Engineer: Which surface of the target, the bacterial heme biosynthesis protein HemY, does this nanobody cover?

Analyst: It covers an exposed strand, the loops nearby and a largely nonpolar patch between that strand and a helix. All the structures and binding outcomes here come from computational prediction, and none is measured.

Engineer: The target sequence is: MIKLTENAVKEIKRVIVENNLPEDTGIRIGIKGGGCAGFTYVFDFDNKPGEFDEIFESGGVRVFADRKSLLYIDGTEVDFNTTLMDRGFKFNNPKAEAACGCGTSFSPKQPSFG

The starting nanobody is: QVQLVESGGGLVQAGGSLKVSCAASGRTSTLRITAWFRQAPGKEREFVSGIETYFGPLYADSVKGRFTISRDNTKNTVSLQMDSLKPEDTAVYYCAAAKVFIADPSAADAYDYWGQGTQVTVSS

The two are predicted to dock like this:
């Protein structure tokens, strides 16, 4: 399950309205390799879930994530910091072992296995 | 398919200015971020600046206040105005782009499209 804070929902909805995106637009969240800690979060605006997506809703926004990405990001809370010094998206991921200072990259915790 | 071509590199004295441009062609309507990376000899590529379709411009701390990124949607061009140039800014400057928001824009491996680079040399 992926959760959006009120601030994240407000920012996502602002983009949807300001850019005239379809009213049923949600976000697809995933990861790519790279960044200071090994993985970075990525997302796109979308209204069509893929075949292997899990679908969540948070604050009236649909969130899509594929099952493979969820192995690394399930339980993540997405926030948007509105402070003047550190404005931007923040990712609070319980599966992260380490993260960069801005919260935009992480190293995942791995289950014990030989 | 997207192709990126950089232009505008050259030699400039310290304290001077230079503008580099990145022209995009192909299926450019799906791009979300266009970014500049640079690579000095013997060093790894590093993020310089990017412009995200919905969230605007981003800058590395080392260039904030000196560099300005801008986008011309009618020409599909992203430009980087580089002012107050220092010898440390000497590098090959690469344009890169991706079709998704990238939370850590310094993650070079997350970018799908790359140009061939343009040399910027800042003499002392």
């Amino acid at each position: 399950m992926i959760k959006l804070t009120e601030n994240a929902v407000k920012e996502i909805k602002r983009v949807i309205v300001e850019n005239n995106l379809p009213e049923d637009t949600g976000i697809r969240i995933g990861i790519k390799g790279g960044g200071c800690a090994g993985f970075t979060y990525v997302f796109d605006f979308d209204n069509k879930p893929g075949e292997f997506d899990e679908i969540f809703e948070s604050g009236g926004v649909r969130v899509f994530a594929d099952r493979k990405s969820l192995l690394y990001i399930d339980g993540t809370e997405v926030d948007f910091n509105t402070t003047l010094m550190d404005r931007g998206f923040k990712f609070n991921n319980p599966k992260a072992e380490a993260a960069c200072g801005c919260g935009t990259s992480f190293s995942p915790k791995q289950p014990s296995f030989g | 398919q997207v192709q990126l071509v950089e232009s505008g590199g050259g030699l400039v004295q310290a304290g001077g200015s230079l503008k580099v441009s990145c022209a995009a062609s192909g299926r450019t309507s799906t791009l979300r971020i266009t970014a500049w990376f640079r690579q000095a000899p013997g060093k790894e590529r590093e993020f310089v600046s990017g412009i995200e379709t919905y969230f605007g411009p981003l800058y590395a701390d080392s260039v904030k206040g000196r560099f300005t990124i801008s986008r011309d949607n009618t020409k599909n061009t992203v430009s980087l105005q580089m002012d107050s140039l220092k010898p440390e800014d000497t590098a090959v400057y690469y344009c890169a782009a991706a079709k998704v928001f990238i939370a850590d824009p310094s993650a070079a491996d997350a970018y799908d499209y790359w140009g061939q680079g343009t040399q910027v040399t800042v003499s002392s």

With residues numbered sequentially along each chain, rather than by an antibody scheme, what touches what?

Analyst: In the binder's CDR3, F101 and A103 make backbone hydrogen bonds with target F43 and Y41, and D104 hydrogen-bonds to target C36, T40 and S105. Binder A110 and D112 engage target K32. From CDR2, Y54 and F55 cover the patch around target V15. In CDR1, binder R32 forms a salt bridge with target D44.

Engineer: How does a K99R candidate fare against the starting design?

Analyst: It is predicted to fare about equally. Binder position 99, in CDR3, only grazes target D44 as either lysine or arginine, and the positive charge is retained. The starting design stays.

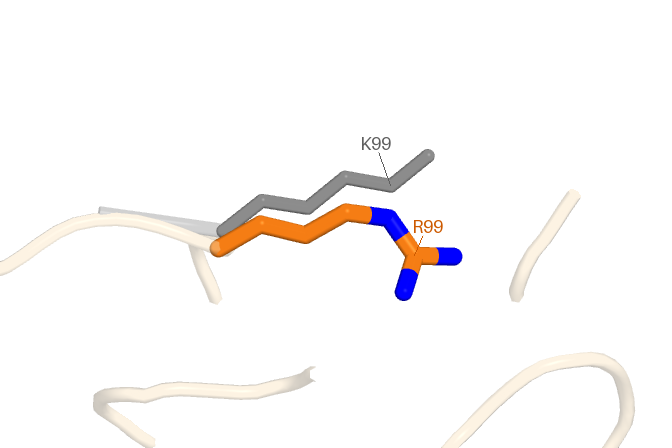
K99R is shown with no target residue near enough to draw; in the close-ups, old side chains are gray, new ones orange and target residues blue. Here and below, any dashes link polar atoms that lie close in one sampled model; the text goes by what most predictions agree on, which may be fewer bonds.

Engineer: Is the interaction likely to be reinforced by T30S/R32K/L58I?

Analyst: Yes, it is predicted to be greatly reinforced, and this becomes the best design so far. Binder K32 keeps the salt bridge with target D44, while positions 30 in CDR1 and 58 in CDR2 have no lasting target contact before or after. Binder Y54 gains target L21 and F101 gains target F45, while F55 leaves target E11 and D104 stops packing against target S105. Better aromatic seating may explain the gain, but this candidate cannot apportion credit among the substitutions.

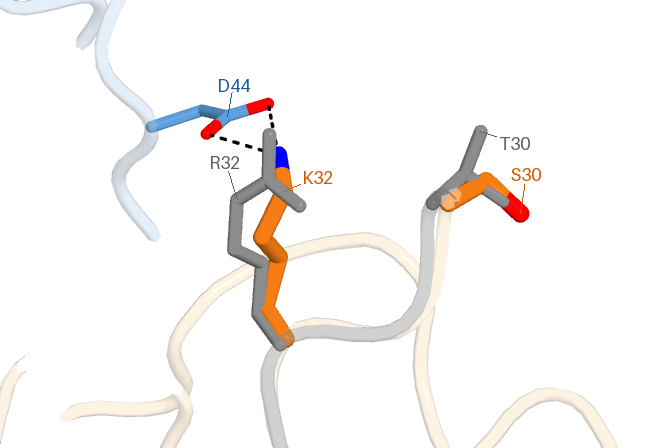
R32K and T30S are shown with target D44.

Engineer: On this new background, is binding preserved, improved or reduced following K99R?

Analyst: Preserved, by the prediction. Either side chain again only brushes target D44, so K99 stays.

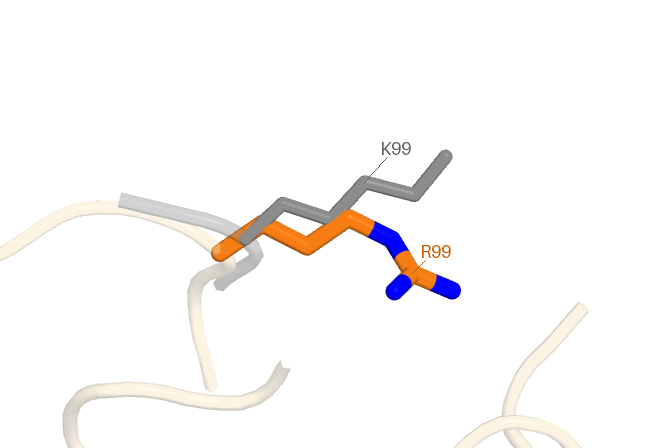
K99R is shown, with no target residue close enough to appear.

Engineer: If A110N were made, would you call the result a stronger or weaker binder?

Analyst: A much weaker one, as modelled. In CDR3, A110 rests against target K32 and hydrogen-bonds to it through the backbone. Asparagine keeps the packing but loses the bond. Binder D104 also loses its bonds to target C36 and T40, and A107 leaves target G34. The larger, polar side chain may displace this stretch of loop, and new contacts from binder Y54 to target R14 and F55 to target E11 evidently don't compensate.

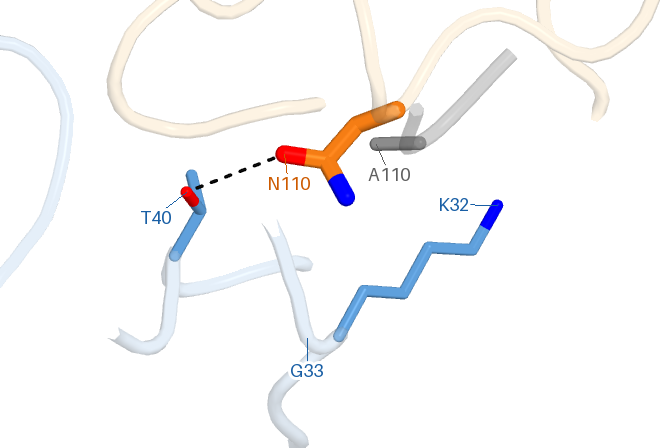
A110N is shown with target K32, G33 and T40.

Engineer: How does K32R in the binder compare with the best design so far?

Analyst: It is predicted to fare far worse. Arginine keeps the salt bridge with target D44 and adds packing against target F45. However, binder F101 shifts from target F45 to F89, Y54 loses target L21, and F55 regains target E11. This reversal isolates position 32 and shows that lysine matters here. The bulkier arginine probably competes with F101 for room at F45.

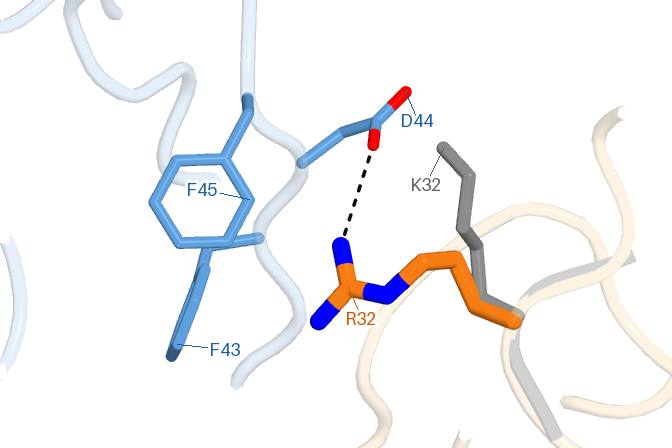
Binder K32R is shown with target F43, D44 and F45.

Engineer: Is A103M likely to reinforce the interaction?

Analyst: No, it is predicted to undermine it. Binder A103 pairs with the backbone of target Y41 and packs against Y41 and T104. Methionine keeps all that and reaches target F43, F89 and F91, while binder D104 regains packing with target S105. The added contacts don't explain the decline, though fitting a long, flexible side chain here may carry a cost. Alanine stays.

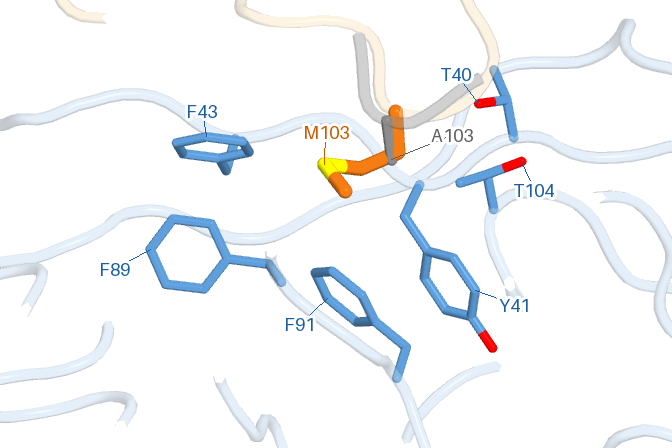
A103M is shown with target T40, Y41, F43, F89, F91 and T104.

Engineer: Is binding preserved, improved or reduced following Y54H/F55H/F101P?

Analyst: Predicted binding is sharply reduced, and no reliable bound arrangement emerges. Beforehand, binder Y54 covers target V15, N19, L21 and F45, and F55 covers target V15, F43, F45 and F89. Histidines are smaller and more polar, which probably suits that greasy patch poorly. Proline at 101 also removes a ring and the backbone NH available for pairing with target F43. Any of these could be responsible.

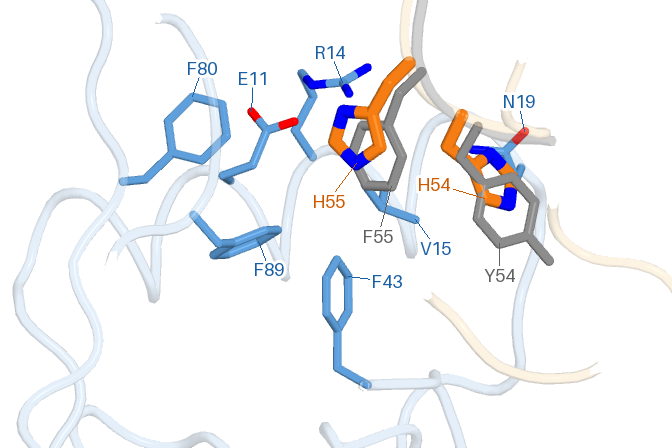
F55H and Y54H are overlaid on the earlier design's pose, with target E11, R14, V15, N19, F43, F80 and F89.

Engineer: Would F101Y make a stronger or weaker binder?

Analyst: Neither; its predicted binding is comparable. Tyrosine keeps the backbone bond to target F43 and the ring packing against F43 and F45. The hydroxyl seems tolerated without adding anything, so F101 stays.

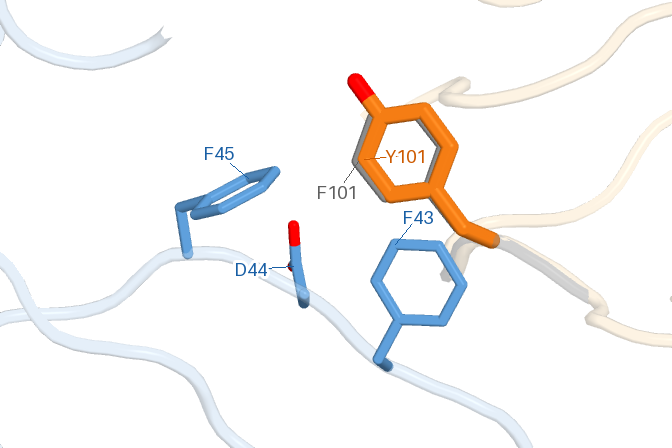
F101Y is shown with target F43, D44 and F45.

Engineer: How does V100I fare against the best design so far?

Analyst: About equally, in the prediction. In CDR3, V100 lies against target V42. Isoleucine also reaches target F43, and neighboring binder I102 settles against target T40. Both branched, nonpolar side chains apparently fit, but the extra contact brings no clear benefit, and valine is kept.

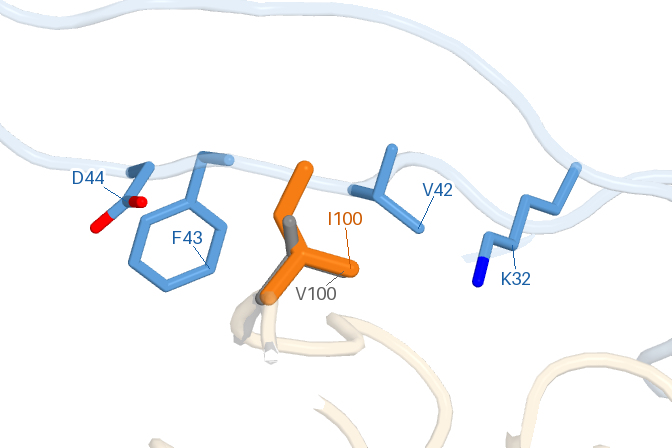
V100I is shown with target K32, V42, F43 and D44.

Engineer: Is the interaction likely to be reinforced by F55Y/F101Y/A103G?

Analyst: No, it is predicted to be severely undermined. Binder Y55 hydrogen-bonds to target E11 and keeps F45, but gives up V15, F43 and F89. Binder G103 keeps the backbone bond to target Y41 and adds one to T104, but loses alanine's packing. Y101 holds the same contacts as phenylalanine and is neutral alone, so suspicion falls on the other two, both of which trade nonpolar packing for hydrogen bonds.

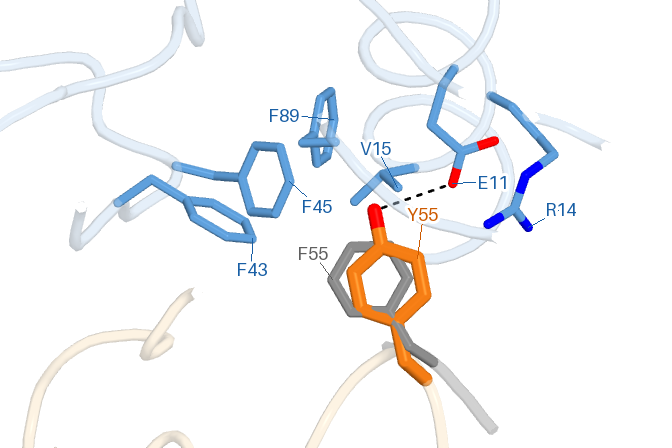
F55Y is shown with target E11, R14, V15, F43, F45 and F89.

Engineer: Is binding preserved, improved or reduced following I102P?

Analyst: Greatly reduced, according to the prediction, which cannot place the binder with confidence. I102 only skims target T40, Y41 and V42, but it sits between the two binder residues that pair with the target strand. Isoleucine favors an extended backbone, and replacing it may disturb that shape, particularly with proline's constrained ring.

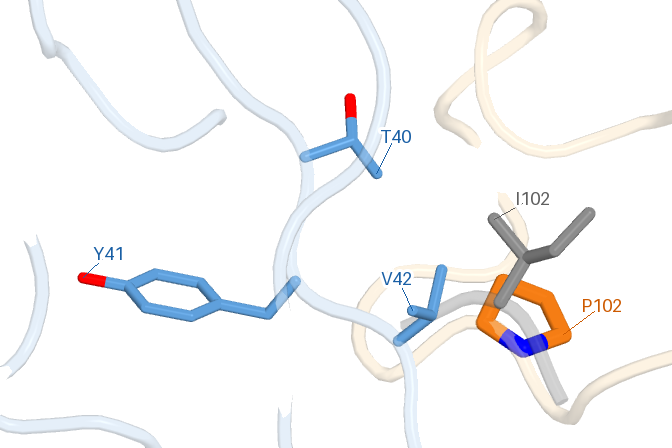
I102P is shown with target T40, Y41 and V42.

Engineer: Would you call a Y54F/F101M/I102Y candidate a stronger or weaker binder?

Analyst: Much weaker, as predicted, with no dependable binding position. The substitutions remove the hydroxyl from the binder ring near target N19, take away the ring lying against target F43 and F45, and put a bulky aromatic in the strand-pairing segment. Their separate effects are unknown.

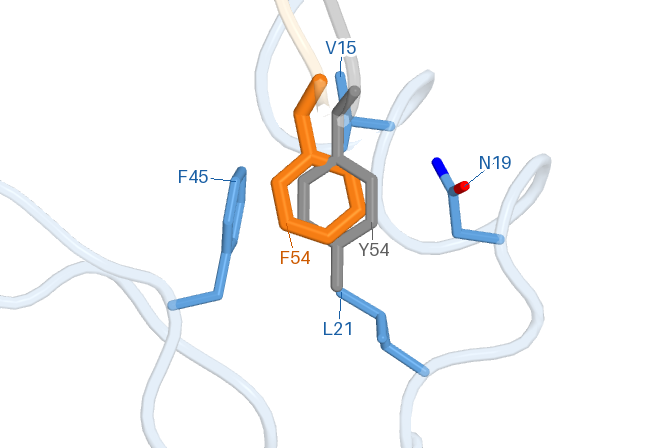
Y54F is shown with target V15, N19, L21 and F45.

Engineer: How does the binder fare with K32R/F101Y/D109E?

Analyst: Far worse than the best design so far, by the prediction. Binder R32 keeps its salt bridge and again occupies target F45, while Y101 moves to target F89 and hydrogen-bonds to its backbone. Binder Y54 loses target L21. In CDR3, D109 scarcely meets target G33, whereas E109 packs against G34; binder F55 and D104 add packing too. The rearrangement resembles that of K32R alone, which could account for the loss and leaves the effect of D109E unresolved.

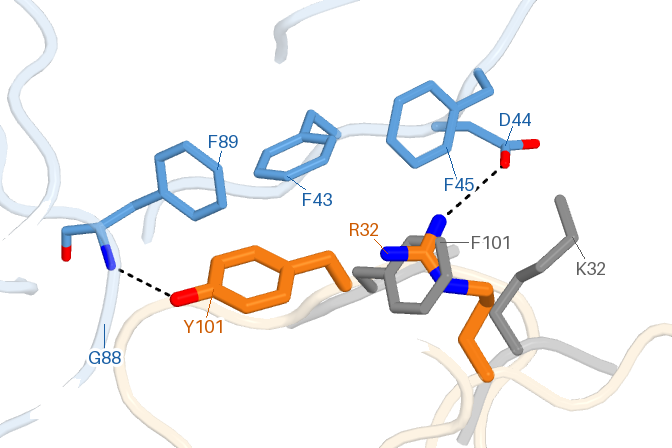
Binder F101Y and K32R are shown with target F43, D44, F45, G88 and F89.

Engineer: Is I102K likely to reinforce the interaction?

Analyst: No, it is predicted to undermine it heavily, leaving no trustworthy complex. A flexible, charged side chain replaces the branched, nonpolar one beside target T40, Y41 and V42. Since lysine fails as well as proline, the isoleucine itself probably helps hold CDR3 in shape, despite its light contact with the target.

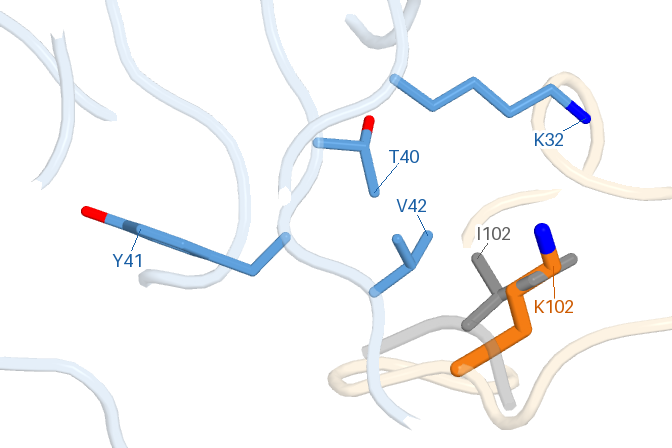
I102K is shown with target K32, T40, Y41 and V42.

Engineer: Is binding preserved, improved or reduced following P57T?

Analyst: Predicted binding is improved, and this becomes the best design so far. Neither residue at this CDR2 position makes steady contact with the target, so contacts don't explain the gain. Removing proline may relax the loop that carries binder Y54 and F55.

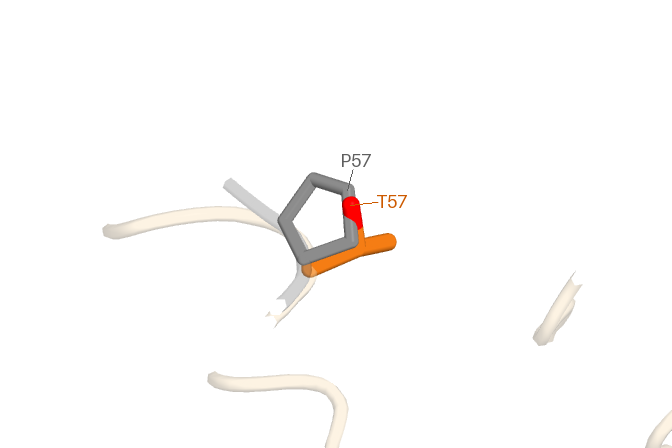
P57T is shown, with no target residue within drawing range.

Engineer: Would Y54D/F55W/V100I give a stronger or weaker binder?

Analyst: A far weaker one is predicted, with no convincing docked arrangement. Aspartate replaces a ring on target V15, L21 and F45 with a charge, and tryptophan may be too large for the space by target F43 and F89. V100I is neutral alone on the earlier background, so the CDR2 substitutions are the likelier cause.

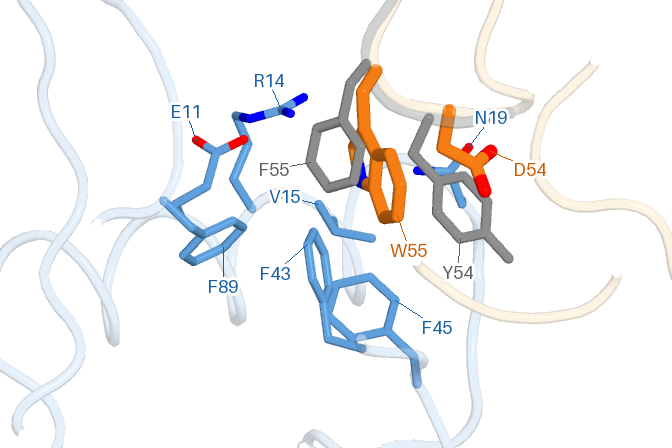
F55W and Y54D are overlaid on the earlier design's pose, with target E11, R14, V15, N19, F43, F45 and F89.

Engineer: Which design comes out best overall?

Analyst: The one carrying T30S/R32K/P57T/L58I. It is predicted to bind far better than the start, with a confidently modelled interface.

Its sequence is: QVQLVESGGGLVQAGGSLKVSCAASGRTSSLKITAWFRQAPGKEREFVSGIETYFGTIYADSVKGRFTISRDNTKNTVSLQMDSLKPEDTAVYYCAAAKVFIADPSAADAYDYWGQGTQVTVSS

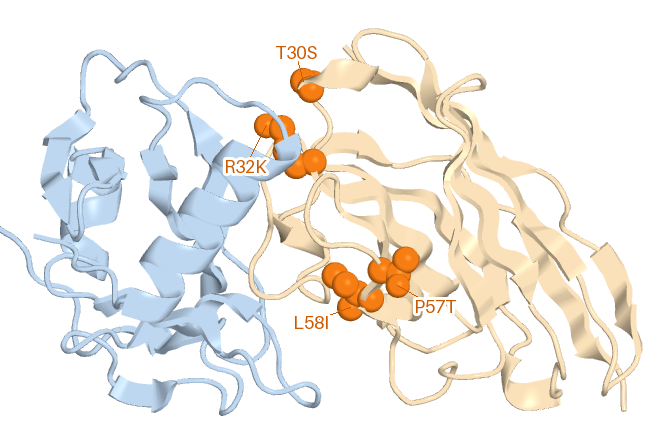
The whole final complex is shown with the target pale blue, the binder pale orange and side chains that differ from the start as orange spheres.

Engineer: What does this target want from a binder?

Analyst: The predictions favor an extended CDR3 paired with target Y41 and F43. That means valine or isoleucine at binder 100, phenylalanine or tyrosine at 101, isoleucine at 102 and alanine at 103. They favor keeping binder Y54 and F55 on the patch formed by target V15, L21, F43, F45 and F89, although those two are only ever changed in combinations. Threonine is preferred over proline at nearby position 57.

Around that core, binder lysine 32 pairs with target D44, D104 bonds to target C36, T40 and S105, and the small A110 and acidic D112 hold target K32. The predictions argue against arginine at binder 32, methionine at 103, asparagine at 110, and proline or lysine at 102. More tentatively, they also discourage trading the nonpolar packing of the CDR2 rings for polar contacts.